What should a binder do with a lone phenylalanine, set in a groove of leucines and valines and ringed by charged side chains? The target that poses this problem is the flagellar protein FlgN from Methylobacterium, a helical protein whose sequence here may be only one domain.

Target sequence: MLLSSLNRLEATIDAETTALTVHDLRDQDEFNRRKSQSLVEFARLGRAVDAANLSAAEIDGLERVRAKLRRNHELLGIHLRAMQEVSDIVATMIRSAESDGTYSAALRYQE

The binder is a 77-residue minibinder, and it starts out like this.

Starting design: SKKDDDEDDDEDDDDDDDEDVDEDDLKEALKDINNIKKKINDDDISEKQKKYLKPLYKLLKLLLENMEEFKDHKKKQ

This is the structural model for those sequences.
């Protein structure tokens, strides 16, 4: 049960980190939906920890996934900050440039 | 175009998208996380229980912070 939930969250984090590494932000809403599912699952598992017999593999898995999530969190923050800066630059360019150049790029980031 | 038939779309792994997390599920999860935090801070808890609860709480806290950062960014737009 716990190992299955860890594997699912790990897969979500790995997929998101890969997408962020190539600056693909199209699926961020989907990744966050999957993270919400994992949050609920792990919170429910916490109810049972009073009777819990977590194996060494489960504890190692929790620590491994947390380390991956920490790296993902740093990368996401960098991208969200950069995306806000690019949005400001694009808005300025649209205001000052001719009307037929850059509008599609701004819409893609707003997704 | 036939869009109504997406329900039959090879549902061998159909337990994957069907359960949206609603606001009540999130509220219960937040309560559960807070209860774990309280247990860790309780002096009556054994060292063995603390060894299990701390890694779980640290993961939950980070995951919640990660999700909230994305929501806060989206809210500002």
């Amino acid at each position: 049960m716990l190992l299955s939930s860890l594997n699912r969250l790990e897969a979500t984090i790995d997929a998101e980190t890969t997408a962020l590494t190539v600056h693909d932000l199209r699926d961020q809403d989907e990744f966050n939906r999957r993270k919400s599912q994992s949050l609920v699952e792990f919170a429910r598992l916490g109810r049972a920890v009073d009777a819990a017999n977590l194996s060494a593999a489960e504890i190692d898995g929790l620590e491994r996934v947390r380390a991956k999530l920490r790296r993902n969190h740093e990368l996401l923050g960098i991208h969200l900050r950069a995306m806000q800066e690019v949005s400001d630059i694009v808005a300025t360019m649209i205001r000052s440039a001719e009307s037929d150049g850059t509008y599609s790029a701004a819409l893609r980031y707003q997704e | 175009s036939k869009k109504d038939d997406d329900e039959d779309d090879d549902e061998d792994d159909d337990d994957d998208d069907d359960e949206d997390v609603d606001e009540d599920d999130l509220k219960e999860a937040l309560k559960d996380i807070n209860n774990i935090k309280k247990k860790i801070n309780d002096d009556d808890i054994s060292e063995k229980q603390k060894k299990y609860l701390k890694p779980l709480y640290k993961l939950l806290k980070l995951l919640l912070e990660n999700m909230e950062e994305f929501k806060d960014h989206k809210k500002k737009q």

The phenylalanine is the target's Phe42. Leu9, Leu39 and Leu62 lie near it, Arg44, Arg47 and Arg66 add positive charge, and Asp29, Asp60 and Glu63 add negative charge. The binder's helix 2 covers most of this groove, while helix 1 runs along one edge. Nothing here is measured: structures and binding effects alike are computed, the latter from how a structure prediction model scored the interface. Each variant is compared with the incumbent, the best design so far, and replaces it only if predicted to be better.

### Pro55Leu + Met67Val

Do these two helix 2 mutations tend to improve or spoil binding to the target? They tend to improve it, by prediction, and the variant becomes the incumbent. Pro55 packs on the target's Leu62; Leu55 reaches Glu63 as well. Met67 touches Lys35, Ser36 and Leu39, and Val67 keeps only the first two. Leucine suits a helix better than proline does, which may help, but the two mutations arrive together and neither can claim the credit.

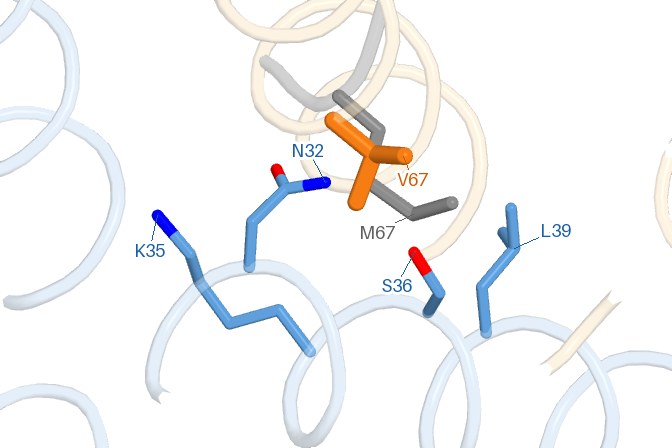
Met67Val, with the old side chain gray, the new one orange and the target's Asn32, Lys35, Ser36 and Leu39 blue. In every panel, a dashed line is a polar contact in that particular model; the text goes by what most predictions agree on, which may be fewer bonds.

### Asn35Asp + Lys71Asn

True or false: this pair would cost the binder some of its binding to the target? False; binding is predicted to be retained, about level, and the incumbent stays. Residue 35, on helix 1, has no steady contact with the target before or after. On helix 2, Lys71 only grazes Asn32 and Ser36, while Asn71 hydrogen-bonds to Asn32. Elsewhere, the binder's Asp20 loses its salt bridge with Arg33. Perhaps the polar gain and the lost charge pair offset each other.

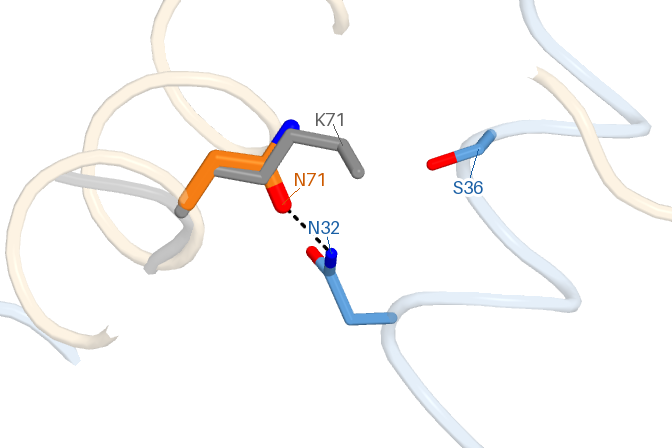
Lys71Asn beside the target's Asn32 and Ser36.

### Ile36Leu + Asn66His

Does this variant weaken or strengthen the predicted association? It weakens it, by a large margin, and the incumbent stays. On helix 1, Ile36 packs on the target's Gly46, which Leu36 scarcely meets. On helix 2, Asn66 hydrogen-bonds to Lys35, Asn72 and His73; His66 keeps only the bond to Lys35 and also loses its packing on Leu69. The bulkier histidine ring may fit this polar spot poorly, though the share of each mutation is unknown.

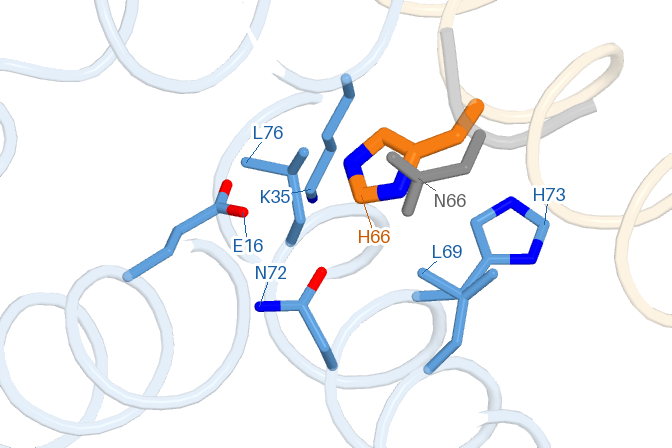
Asn66His near the target's Lys35, Leu69, Asn72 and His73, with Glu16 and Leu76 also drawn.

### Val21Ile + Glu28His + Asp32Gly

Were the binder to carry these three, how would it fare against the incumbent? Likely worse, by prediction, so the incumbent stays. Ile21, in the loop before helix 1, keeps valine's contacts with Ser36, Gln37 and Val40. Glu28 and Asp32, both on helix 1, each form a salt bridge with the target's Arg47. His28 has no steady contact, and Gly32 just skims Ala43 and Arg47. Losing both negative partners of one arginine plausibly accounts for much of the drop.

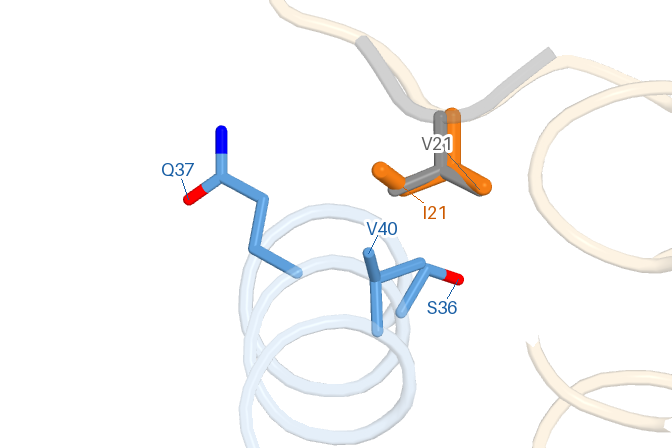
Val21Ile beside the target's Ser36, Gln37 and Val40.

### Asn66Thr + Glu69Leu + Phe70Thr

Suppose we introduce these three on helix 2: what happens to binding? It is predicted to decrease, and the incumbent stays. Thr66 keeps its hydrogen bond to His73 but loses those to Lys35 and Asn72. Leu69 still packs on His73 and Leu80 and adds Leu76. Phe70 lies across Gln28, Asp29 and Asn32, whereas Thr70 reaches only Asn32. The lost aromatic surface at 70 is a reasonable suspect, though not an isolated one.

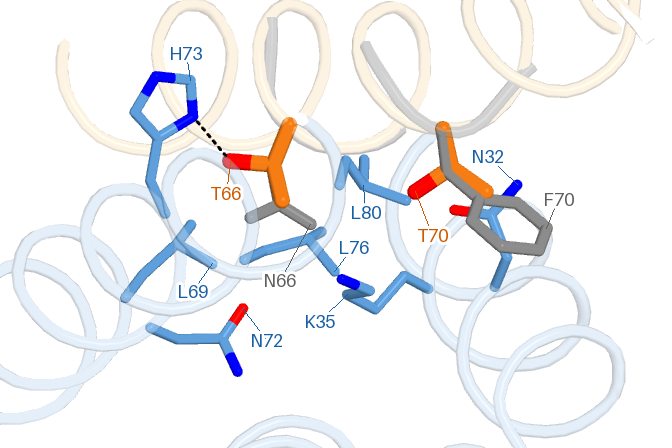
Asn66Thr and Phe70Thr near the target's Asn32, Lys35, Leu69 and His73, with Asn72, Leu76 and Leu80 also drawn.

### Leu60Val + Lys71Leu

With these two mutations, would the binder hold the target more firmly? No, far less firmly, according to the model; the incumbent stays. Leu60 packs on Phe42 and Ala43, but Val60 ends up against Leu69, Asn72, His73 and Leu76. Residue 71 moves from the edge of Asn32 and Ser36 to Leu62, Glu63 and Arg66. The whole binder is modelled in a different pose. The contacts record that shift without explaining it.

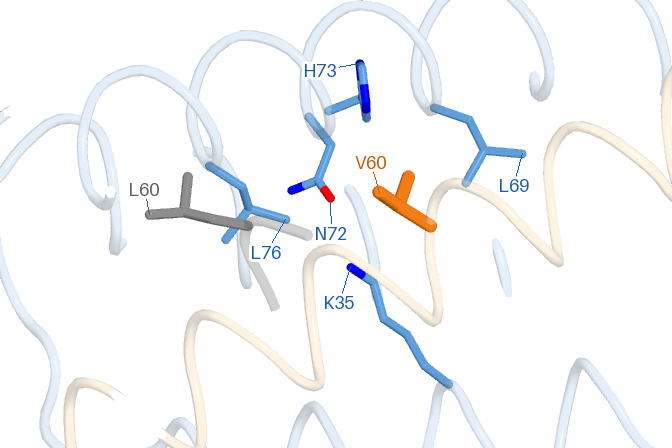
Leu60Val, with the old binder laid onto the new pose, near the target's Lys35, Leu69, Asn72, His73 and Leu76.

### Leu63Val + Glu69Tyr

Does this pair tend to improve or spoil binding? It tends to spoil it, by prediction, and the incumbent stays. Leu63, in the middle of helix 2, packs on Leu9, Lys35, Ser38, Leu39 and Leu69. Val63 holds only the two leucines at 39 and 69. Tyr69 keeps glutamate's contacts with His73 and Leu80 and adds Gly77. Valine is the shorter side chain, so it probably leaves this part of the groove underfilled.

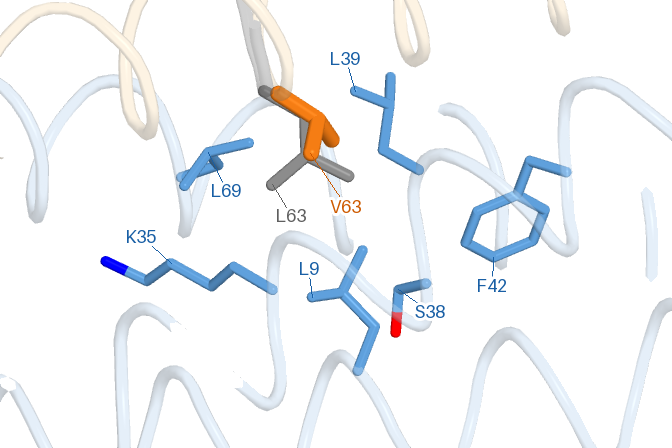
Leu63Val among the target's Leu9, Lys35, Ser38, Leu39, Phe42 and Leu69.

### Asp32Asn + Leu59Met + Val67Ile

True or false: these three would cost the binder some of its binding? True, binding is predicted to be lost, and the incumbent stays. Yet Met59 trades Arg66 for Leu9, Leu62 and Val65 while keeping Phe42, and Ile67 adds Leu39 to Lys35 and Ser36. Asn32 still packs on Ala43 and Arg47, but its salt bridge with Arg47 is gone. Asparagine carries no charge, and that may outweigh the extra packing.

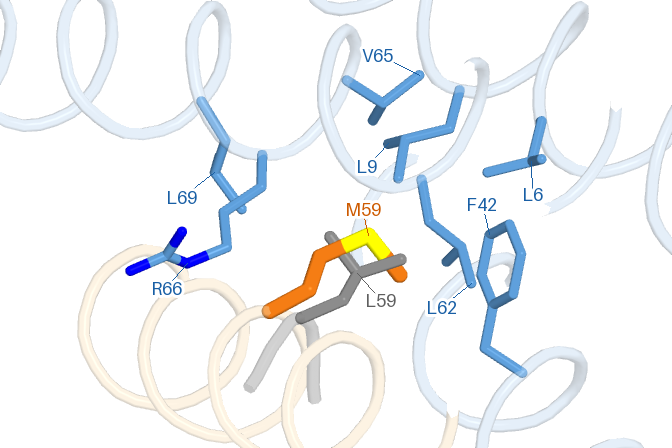
Leu59Met among the target's Leu6, Leu9, Phe42, Leu62, Val65, Arg66 and Leu69.

### Leu53Ile + Phe70His

Does this variant weaken or strengthen the association? It is predicted to weaken it, and the incumbent stays. Ile53 keeps leucine's contact with Val49 and adds Asp50. His70 still packs on Gln28 and Asn32 and replaces its packing on Asp29 with a hydrogen bond. Two salt bridges even appear elsewhere, from the binder's Asp25 to Arg44 and from its Lys39 to Asp50. The listed contacts do not explain the loss.

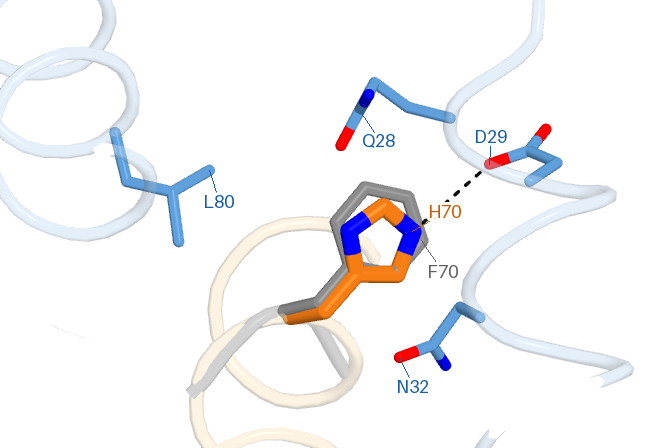
Phe70His beside the target's Gln28, Asp29, Asn32 and Leu80.

### Glu28Arg + Asn66Leu + Phe70Trp

Were the binder to carry these, how would it fare? Likely on par with the incumbent, which stays. Arg28 puts a positive charge close to the target's Arg47, where Glu28 had a salt bridge. Leu66 gives up all three hydrogen bonds and packs on His73 and Leu76. Trp70, however, covers Leu25, Gln28, Asn32 and Leu80 and hydrogen-bonds to Asp29. The larger aromatic surface may be paying for the losses at the other two positions.

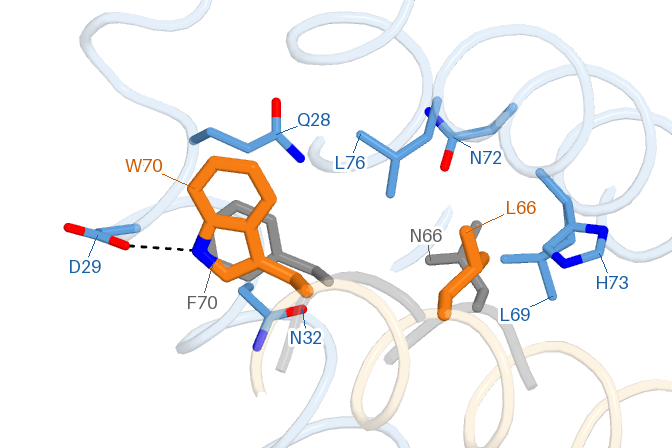
Asn66Leu and Phe70Trp near the target's Gln28, Asp29, Asn32 and His73, with Leu69, Asn72 and Leu76 also drawn.

### Leu60Met + Asn66Leu

Introduce this pair, and what happens to binding? It is predicted to decrease, and the incumbent stays. Met60 keeps Phe42 and Ala43 and adds Leu39. Leu66 packs on Leu69 and His73 but has no hydrogen bonds, and Asp20 loses its salt bridge with Arg33. A greasy side chain cannot satisfy polar neighbors, which may matter here. Still, Asn66Leu also sat in the previous, level variant, so it need not be the whole cause.

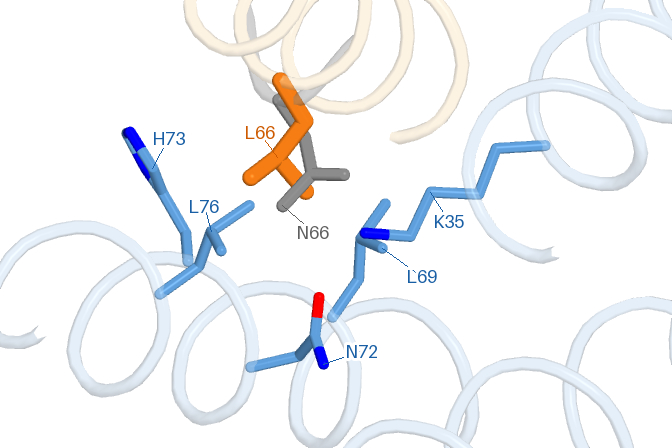
Asn66Leu near the target's Lys35, Leu69, Asn72, His73 and Leu76.

### Asp25Glu + Leu63Tyr + Asn66Gln

Would this binder hold on more firmly? No, far less firmly, by prediction; the incumbent stays. In the incumbent, Asp25 grazes Val40 and Arg44, Leu63 fills its five-residue niche, and Asn66 makes its three hydrogen bonds. For the variant, the model cannot settle where the binder sits, so there are no new contacts to read. Tyrosine is larger and more polar than leucine and may not fit at 63, but the three mutations cannot be separated.

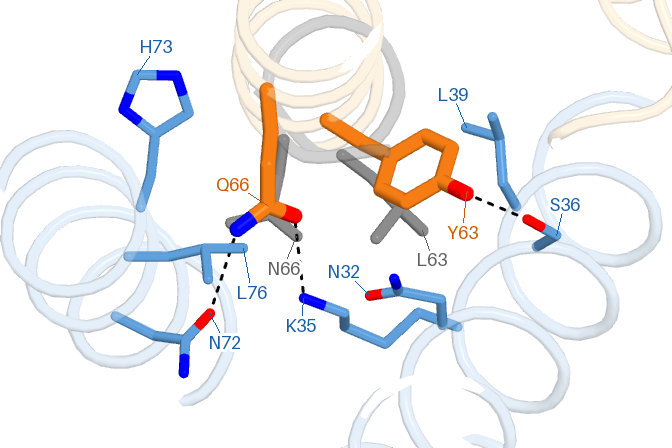
Leu63Tyr and Asn66Gln near the target's Lys35, Leu39, Asn72 and His73, with Asn32, Ser36 and Leu76 also drawn.

### Leu62Val + Asn66Thr

Does this pair tend to improve or spoil binding? It seems to do neither, by prediction, and the incumbent stays. Val62 keeps Leu69 and Arg70 but lets go of His73. Thr66 still packs on Lys35 and His73 without asparagine's hydrogen bonds. Meanwhile Glu69 gains a hydrogen bond to His73, and Tyr52 gains one to the backbone of Leu45. These polar gains may balance the losses.

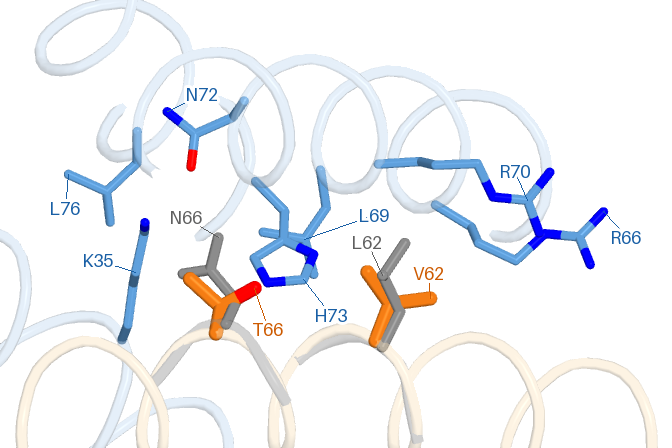
Asn66Thr and Leu62Val near the target's Lys35, Leu69, Arg70 and His73, with Arg66, Asn72 and Leu76 also drawn.

### Asp32Glu + Asn66Ser

True or false: this pair would cost the binder some binding? True, some is predicted to be lost, and the incumbent stays. Glu32 keeps everything aspartate has: the packing on Ala43 and Arg47, and the salt bridge with Arg47. Ser66 retains only a hydrogen bond to His73. Serine is smaller than asparagine and probably fills the site less well, although shifts elsewhere, including the loss of Asp20's salt bridge with Arg33, cloud the picture.

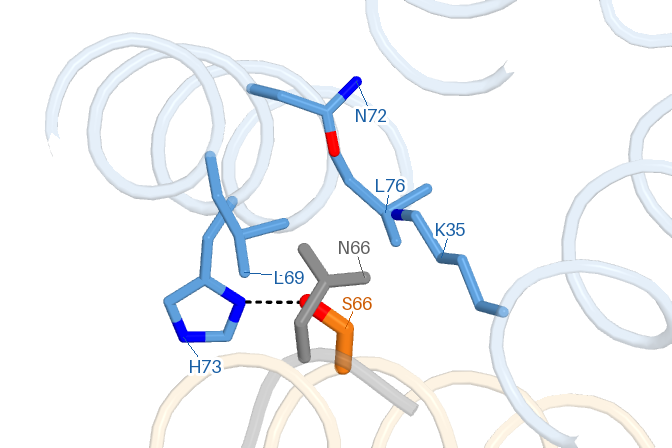
Asn66Ser near the target's Lys35, Leu69, Asn72, His73 and Leu76.

### Leu64Phe + Gln77Tyr

Weaker or stronger? Weaker, by prediction, and the incumbent stays. Phe64 packs on Leu39 just as Leu64 does. In the loop after helix 2, Gln77 brushes Gln84 and Ser87, and Tyr77 brushes only Ser87. The losses lie elsewhere: Asp20 parts from Arg33, and Leu59 from Phe42. The bulkier rings may be disturbing their surroundings, but that is a guess.

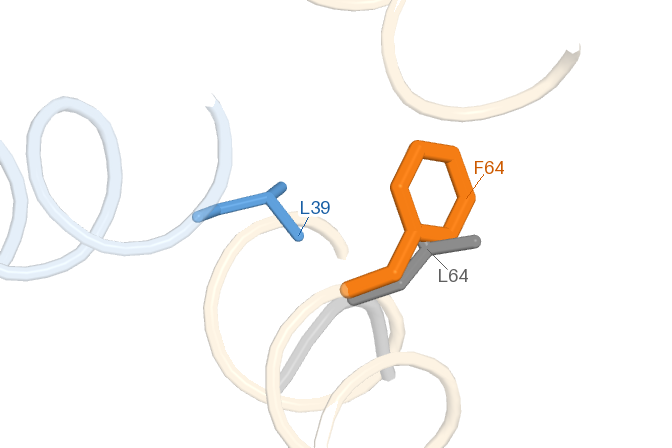
Leu64Phe beside the target's Leu39.

### Tyr52Phe + Glu69Arg + Gln77Glu

How would a binder with these three fare? Likely worse than the incumbent, which stays. Phe52 keeps Leu2 and Leu54 and adds Val49 and Leu62. Arg69 keeps His73 and Leu80, adds Gly77 and hydrogen-bonds to His73. Only Glu77 plainly loses, dropping its light touch on Gln84 and Ser87. With contacts mostly growing, the predicted decline has no clear explanation in them.

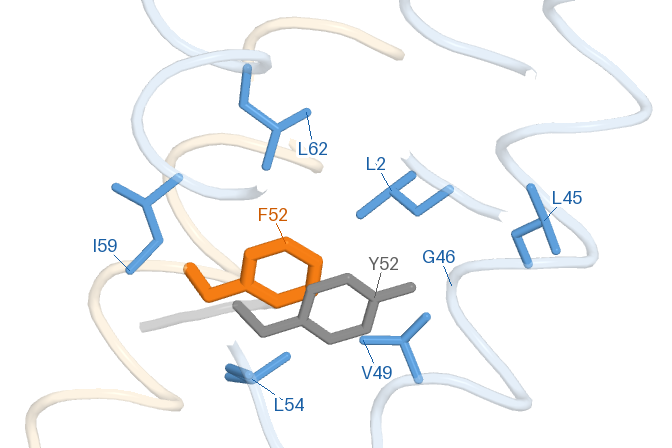
Tyr52Phe among the target's Leu2, Leu45, Gly46, Val49, Leu54, Ile59 and Leu62.

### Leu55Arg + His73Tyr + Lys74Ile

Introduce these three on helix 2, and what happens? Binding is predicted to increase, and the variant becomes the incumbent. Leu55 packs on Leu62 and Glu63. Arg55 keeps both, adds Ile59 and its backbone, and forms salt bridges with Asp60 and Glu63. Tyr73 holds Leu80 and Met83 and adds Gln84, while Ile74 gives up lysine's salt bridge with Asp29. A positive side chain suits this acidic corner, which probably helps, though the three mutations come as a set.

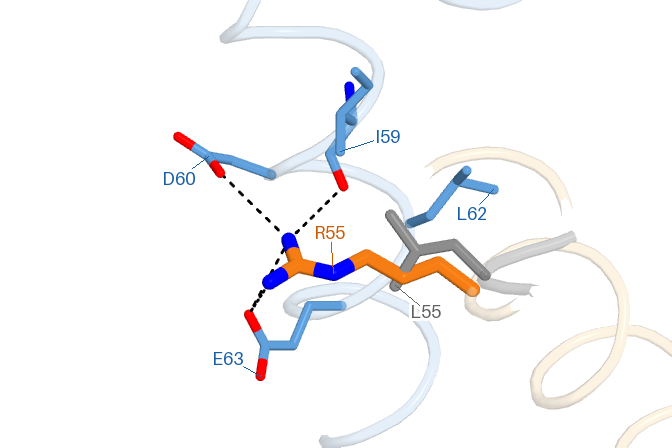
Leu55Arg beside the target's Ile59, Asp60, Leu62 and Glu63.

### Asp4Arg + Asn66Thr

Would the binder now hold on more firmly? No, about as firmly as before, by prediction, and the incumbent stays. Residue 4 lies in the leading loop and has no steady contact in either form. This is therefore close to a test of Asn66Thr alone. Thr66 packs on Lys35 and His73 but loses the hydrogen bonds and Leu69, while Glu69 gains a hydrogen bond to His73. That gain may be what compensates.

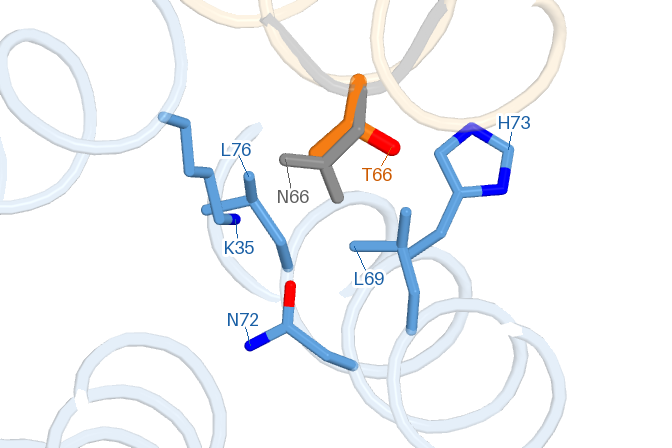
Asn66Thr near the target's Lys35, Leu69, Asn72, His73 and Leu76.

### Leu26Phe + Leu59Gly + Gln77Leu

Improve or spoil? This variant tends to spoil binding, and the predicted loss is large; the incumbent stays. On helix 1, Phe26 packs on Leu39, which Leu26 merely grazes. Leu59 packs on Val65 and Arg66, but Gly59 hardly meets the target. Leu77 loses glutamine's hydrogen bonds to Gln84 and Ser87, and Lys48 loses its contacts with Leu54 and Ile59. Glycine has no side chain to fill the groove and loosens helices, a likely part of the damage.

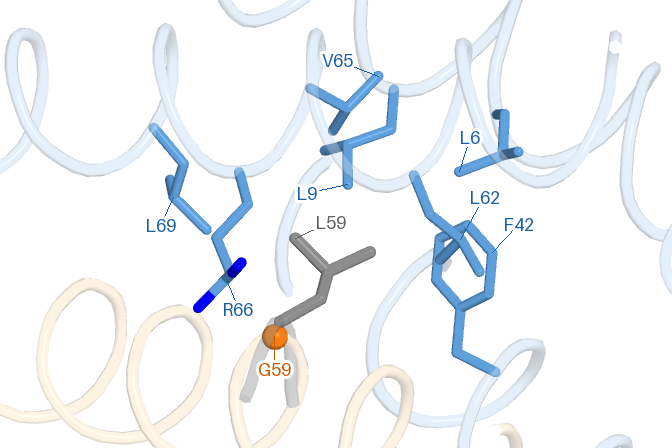
Leu59Gly among the target's Leu6, Leu9, Phe42, Leu62, Val65, Arg66 and Leu69.

### Where the binder ends up

The overall best is the variant that brought in Arg55, Tyr73 and Ile74, on top of the earlier Val67. It is predicted to be far better than the starting design.

Final design: SKKDDDEDDDEDDDDDDDEDVDEDDLKEALKDINNIKKKINDDDISEKQKKYLKRLYKLLKLLLENVEEFKDYIKKQ

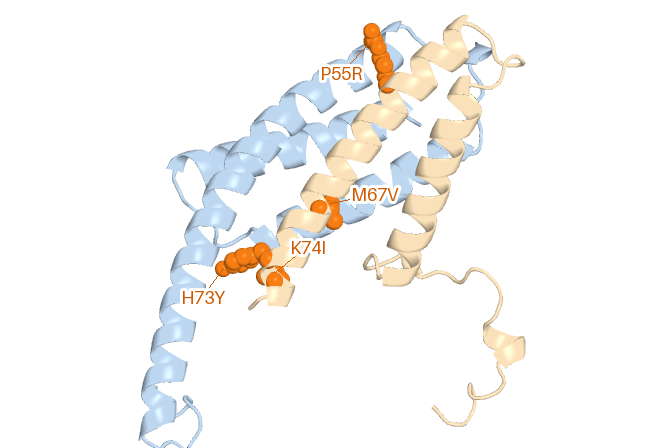
The whole final complex, target pale blue and binder pale orange, with the side chains that differ from the start as orange spheres.

### What this target wants

The predictions favor a greasy stripe along helix 2. Leucines at 56, 59, 60 and 63 line the groove around Phe42, and every variant that changed 59, 60 or 63 is predicted to do worse, always in company with other mutations. Avoid glycine at 59, and be wary of valine or tyrosine at 63. Position 62 seems to accept valine.

Around that stripe, match the charge. Arginine at 55 suits Asp60 and Glu63. Acids at 28 and 32 suit Arg47, though Arg28 appears in one level variant, and even the conservative Asp32Glu appears in a losing one.

At 70, a broad aromatic looks best: phenylalanine or tryptophan, rather than threonine or histidine. Tyrosine at 73 fits Leu80, Met83 and Gln84. Asparagine at 66 bonds well, yet threonine seems tolerated; histidine and glutamine appear only in variants with large predicted losses. Glu69 and Gln77 are best left alone, since every variant that changes either is predicted to be weaker, though never through that mutation alone.